Interviewer: The target is a thiamine-binding protein domain-containing protein from saccharomyceta.

Target sequence: MDPKTIETPASCYVDFCLVPVGTGNVSVANEVAEVQKLLKASGLKYTMHSAGTTVEGNWDEVMRVIGQAHTVVHRGGVQRVQTSMRVGSRTDKKQTAEDKVKRVQDILASS

Starting minibinder: SIHRDALLALLAAGYSHERAGAIMAAELVSLSRFEPGFTDASEERFLAELRAGLAEWRERQAQ

Folding the sequences together gives this model.
């Protein structure tokens, strides 16, 4: 089997937590702000929340942007970065988060 | 009936339908992405529970 003939999935959903390691600082707010700037510039759909960040889109683009988030944090002088993530992909439907939101909103608006 | 009860609790706490809807929508999205075994049938049950919650809420308000 030649890995060059195996494509990655077209899309994915990722929930990741990026942690700068050994900074000596109590706060990592600067690192979080830089990652947010990157995610905004990427054009990918993302949501930052208290336990991490969700991002969705093309597999290669999403994985590249998470990798770029490490680089951005390293450029700020952080020597070690650790990311944990859950990754999902599926091939059986293309329904987006927006479709689900609309279905719920339509139910609540029908009153 | 977990989702029915959650919606009722939000409405009883004074959330508008719009705000309660946003909260339940976020839950549906999270379940569909990360809950093992969440299927299309699971989504339909979720939505049916929301409709049941609204029907119950209307009964409470009519009294």

Designer: Every structure and binding outcome here is a computed prediction, not a measurement.

Interviewer: Does the binder variant R33Y with F34P raise, lower or preserve binding?

Designer: It sharply lowers predicted binding, leaving no reliable pose. In helix 2, R33 originally packs against target Y13 and pairs with E56, while F34 rests on target D15 and R86. Tyrosine removes the charge and proline may distort the helix, so either could be responsible.

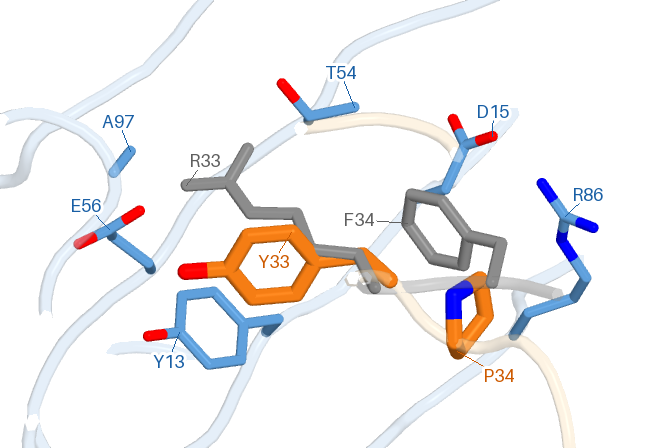
R33Y and F34P, overlaid on the earlier pose near target Y13, D15, E56 and R86, with old side chains gray, new ones orange and target residues blue. Only one of the repeated predictions is pictured each time, with dashes for its possible hydrogen bonds; the description keeps to bonds found in a majority of the models.

Interviewer: Do L7R and L54K weaken or strengthen binding?

Designer: They weaken it in the prediction. Position 7, in helix 1, still touches target L108. In helix 3, K54 trades packing on target I107 for hydrogen bonds to the backbone of I107, L108 and S110, while binder H17 loses its contacts. This greasy patch may tolerate two added charges poorly.

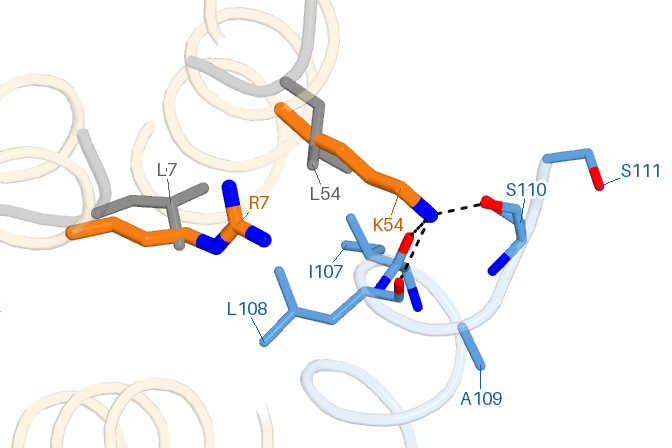
L7R and L54K beside target I107, L108 and S110.

Interviewer: Explain what A25F and R58L do to binding.

Designer: They severely impair predicted binding, and no dependable pose emerges. A25, in helix 2, fits against target V101 and V104, where a ring probably lacks room. The helix 3 contact between R58 and target S111 is also at stake.

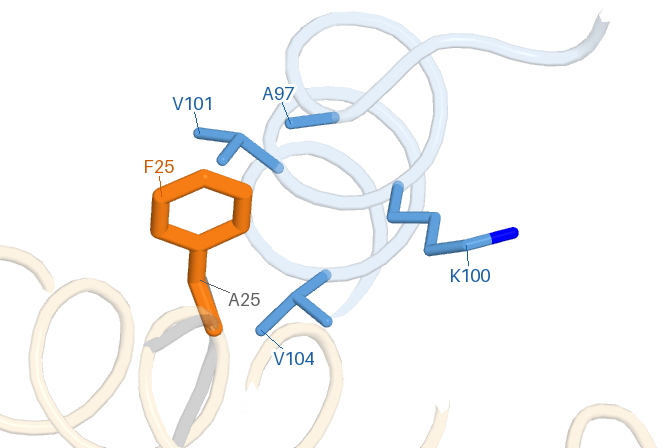
A25F, overlaid on the earlier pose near target V101 and V104.

Interviewer: What consequence do F34Y and E43L have?

Designer: Predicted binding becomes much weaker, with the placement uncertain. Leucine cannot replace the salt bridges from E43, in helix 3, to target K100 and R103. Tyrosine's extra hydroxyl may also fit badly by target D15 and R86.

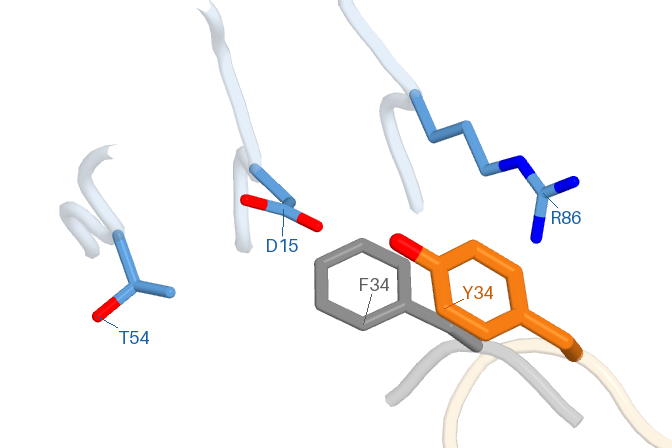
F34Y near target D15 and R86.

Interviewer: Does F34Y paired with A25K raise, lower or preserve binding?

Designer: It greatly lowers predicted binding, again without a trustworthy pose. Lysine brings length and charge to the snug site on target V101 and V104. Both replacements for A25 suggest limited space, though F34Y recurs here and could be to blame.

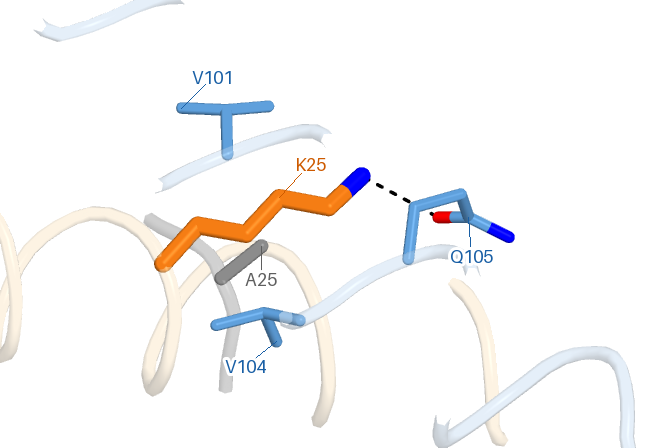
A25K near target V101 and V104.

Interviewer: Do H17L and S30D weaken or strengthen binding?

Designer: They strengthen predicted binding, and this becomes the working design. Both sit in helix 2. Position 30, previously without a steady contact, now forms a salt bridge with target R86, despite the like charge of D15 nearby. L17 gives up histidine's hydrogen bond to target S111 and only grazes L108. The new charge pair plausibly helps, but neither substitution appears alone.

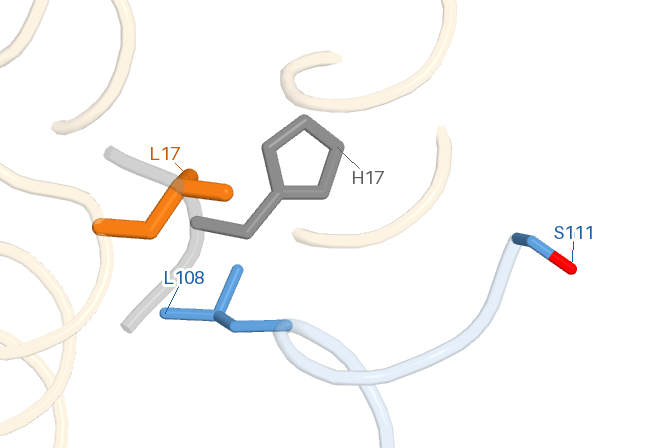
H17L beside target L108 and S111.

Interviewer: Explain what H3Y and L28Y do.

Designer: They enhance predicted binding, and both join the working design. In helix 2, L28 packs on target K100; tyrosine keeps that contact, reaches V104 and hydrogen-bonds to R103. A ring with a polar tip suits this mix of greasy and charged groups. Position 3, in helix 1, has no steady contact either way, making Y28 the likelier contributor.

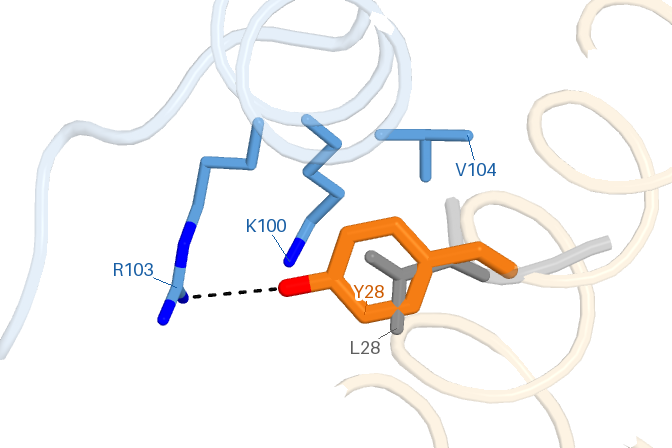
L28Y among target K100, R103 and V104.

Interviewer: What consequence do R33A and F46V have?

Designer: Modelled binding becomes weaker. A33 still touches target Y13 but loses A97 and the E56 salt bridge. In helix 3, V46 loses phenylalanine's glancing contact with target V104. Binder Y28 and E43 also lose links to target R103 and K100, respectively, so shrinking both side chains may loosen the surrounding fit.

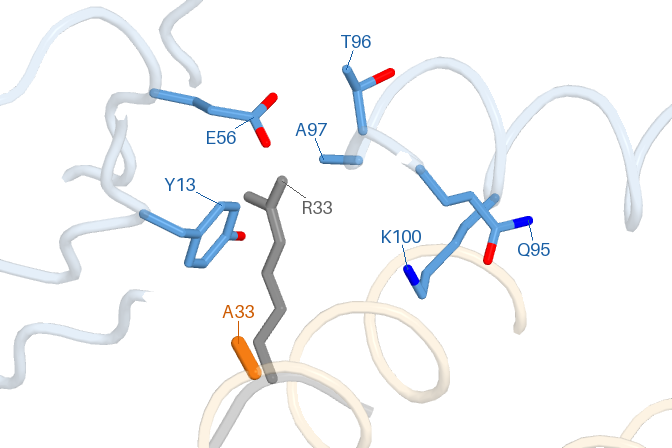
R33A near target Y13, E56 and A97.

Interviewer: Do R33V and A55R raise, lower or preserve binding?

Designer: They raise predicted binding, and the working design takes both. Like alanine, V33 keeps target Y13 and loses A97 and E56, so that salt bridge looks dispensable. Binder V29 shifts from target K100 to Y13. Valine may suit the aromatic surface, but contacts alone don't explain the gain. Position 55, in helix 3, has no steady target contact before or after.

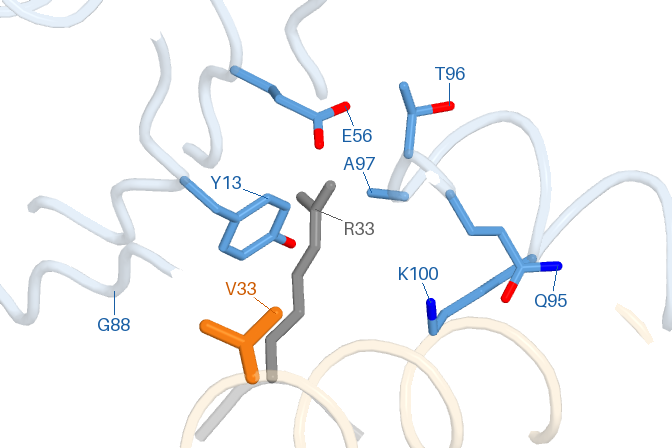
R33V near target Y13, E56 and A97.

Interviewer: Do A12E and L50V weaken or strengthen binding?

Designer: Neither; predicted binding is about steady, and the working design stays. Position 12, in helix 1, makes no lasting target contact. In helix 3, V50 loses leucine's packing on target V104 and just brushes I107 and L108, so a smaller hydrophobic residue seems tolerable.

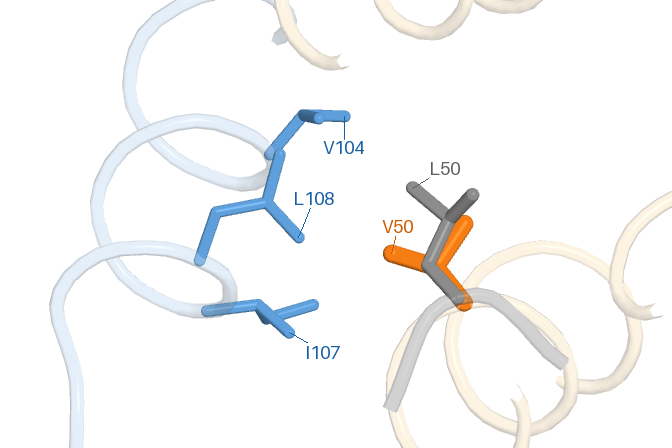
L50V near target V104, I107 and L108.

Interviewer: Explain what Y28I and E43M do.

Designer: They badly impair predicted binding, leaving no credible pose. Isoleucine lacks the ring that spans target K100 and V104. Methionine removes the charge of E43, which in the working design pairs with target K93. Either loss could matter.

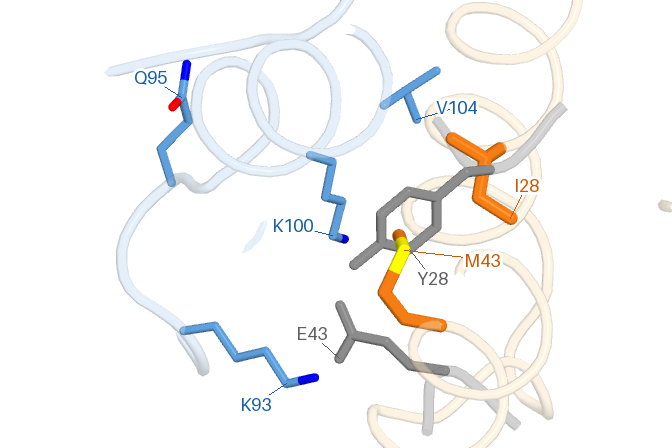
Y28I and E43M near target K93, K100 and V104.

Interviewer: What consequence do V33L and R58S have?

Designer: Predicted binding becomes far weaker. L33 keeps target Y13 and adds K100, but binder V29 loses Y13. S58 drops arginine's hydrogen bond to the backbone of target S110. That lost anchor or altered packing around Y13 may outweigh the contacts gained.

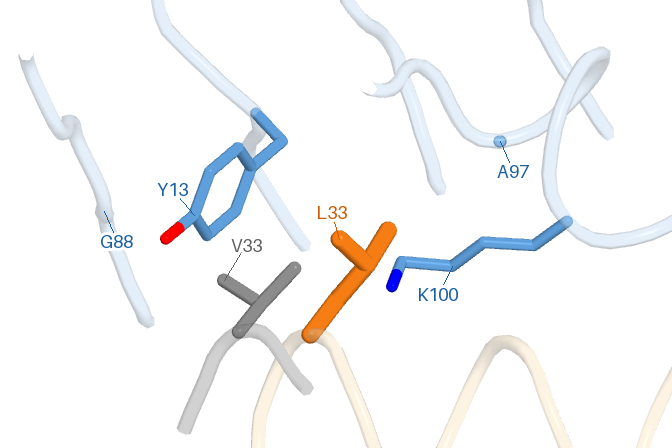
V33L near target Y13 and K100.

Interviewer: Do D40E and R51I raise, lower or preserve binding?

Designer: They lower predicted binding steeply, with no reliable pose. In helix 3, D40 pairs with target K93, and R51 packs on target I107 near the like-charged R103. Keeping the acid and removing a repulsion sounds harmless, so the contacts don't explain this; side-chain length or shape may matter.

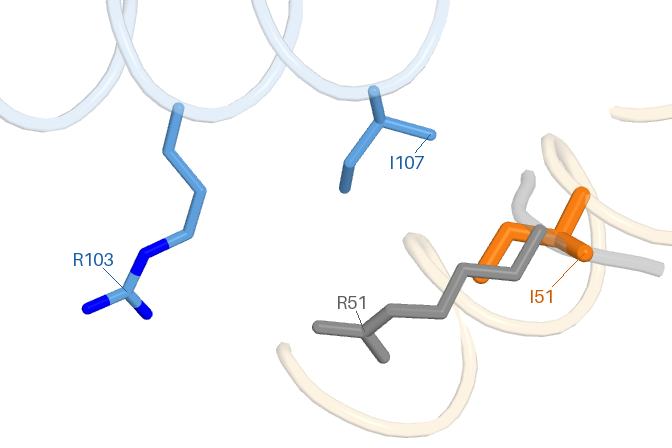
R51I beside target R103 and I107.

Interviewer: Do Y28V and E43D weaken or strengthen binding?

Designer: They weaken it greatly in the prediction. V28 loses the packing on target K100 and V104, while the shorter D43 switches its salt bridge from target K93 to K100. Binder V29 and F46 pick up K100 and V104, respectively, but apparently cannot compensate.

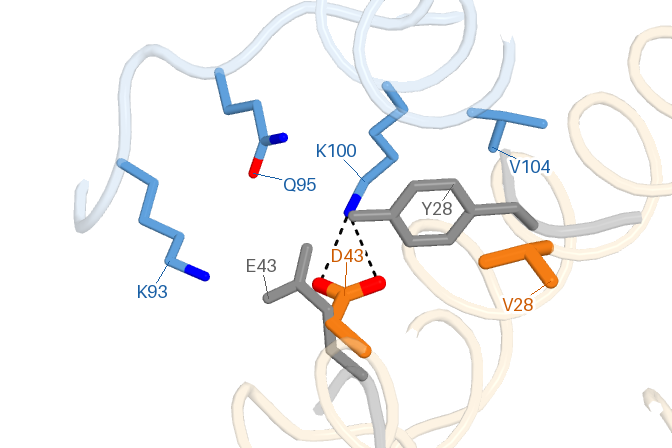
Y28V and E43D near target K93, K100 and V104.

Interviewer: Explain what G21V and V29G do.

Designer: They heavily impair predicted binding, and the pose becomes uncertain. In helix 2, G21 lightly touches target V104 and L108, where valine may crowd the interface. Glycine at 29 removes the side chain resting on target Y13 and A97 and may destabilize the helix.

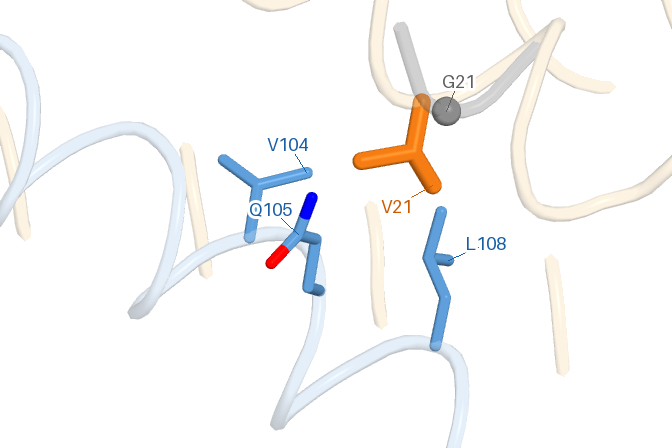
G21V, overlaid on the earlier pose near target V104 and L108.

Interviewer: What consequence do Y28D and D40Q have?

Designer: Computed binding becomes much weaker, without a convincing pose. Aspartate offers little to replace the ring's packing on target K100 and V104, and neutral glutamine cannot keep the salt bridge to target K93.

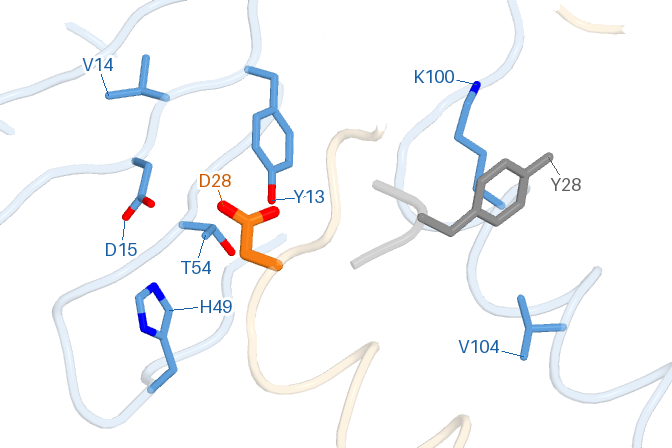
Y28D, overlaid on the earlier pose near target K100 and V104.

Interviewer: Do Y28L and V33M raise, lower or preserve binding?

Designer: They lower predicted binding substantially. L28 holds target K100 but loses V104, while M33 stays on target Y13. Binder E44 gains a salt bridge with target R103, evidently not enough. Losing the ring is a plausible cause, though methionine may contribute.

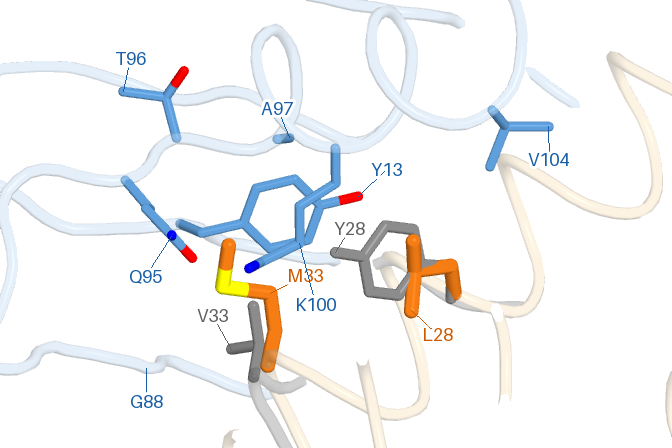
Y28L and V33M near target Y13, K100 and V104.

Interviewer: Do E43R and L50G weaken or strengthen binding?

Designer: They weaken predicted binding drastically, leaving no dependable pose. Arginine puts a positive charge where E43 pairs with target K93. Glycine removes the packing on target V104 and, unlike the tolerated valine, leaves no hydrophobic side chain to support helix 3.

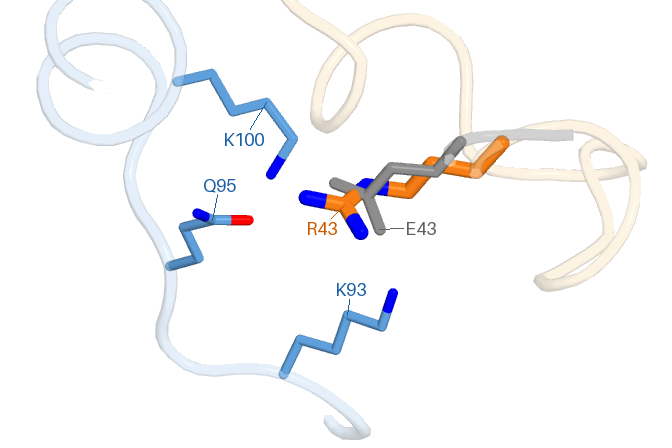
E43R, overlaid on the earlier pose near target K93 and K100.

Interviewer: Explain what Y28L and V33R do.

Designer: They strongly impair predicted binding. Both restore starting residues: R33 regains the salt bridge with target E56, but L28 again misses target V104. Binder V29 loses target Y13, and F34 loses target V87. Close packing here seems to be worth more than that charge pair.

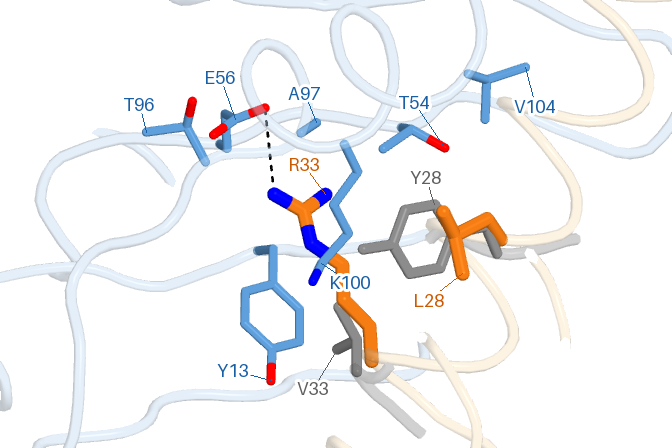
Y28L and V33R near target Y13, E56, K100 and V104.

Interviewer: Which design comes out best overall?

Designer: The working design carrying H3Y, H17L, L28Y, S30D, R33V and A55R. Its predicted binding is far better than the starting design's, with a confidently modelled interface.

Final sequence: SIYRDALLALLAAGYSLERAGAIMAAEYVDLSVFEPGFTDASEERFLAELRAGLREWRERQAQ

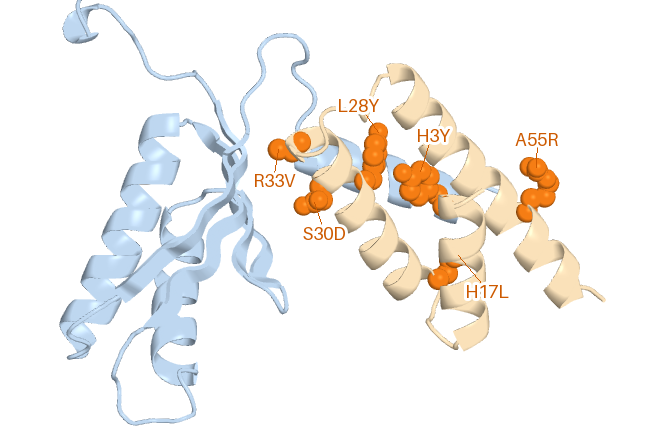
The final complex, with the target pale blue, the binder pale orange and side chains that differ from the start as orange spheres.

Interviewer: What does this target want from a binder?

Designer: The predictions favor hydrophobic cover along the target's helix: binder A25 against V101 and V104, Y28 across K100 and V104, and leucines at 17, 47, 50 and 54 along V104, I107 and L108. At the target's strands, they favor compact valines at 29 and 33 against Y13, with F34 resting on Y13, D15, R86 and V87.

Around that packing, they favor acids at binder 30, facing target R86, and at 40 and 43, facing target K93. Binder R51 lies against target I107, and R58 reaches the S110 backbone.

They disfavor bulk at binder 21 and 25, glycine at 29 or 50, added positive charge beside target L108, and replacing Y28, F34, D40 or E43. Because every variant pairs two substitutions, these preferences for individual positions remain inferences.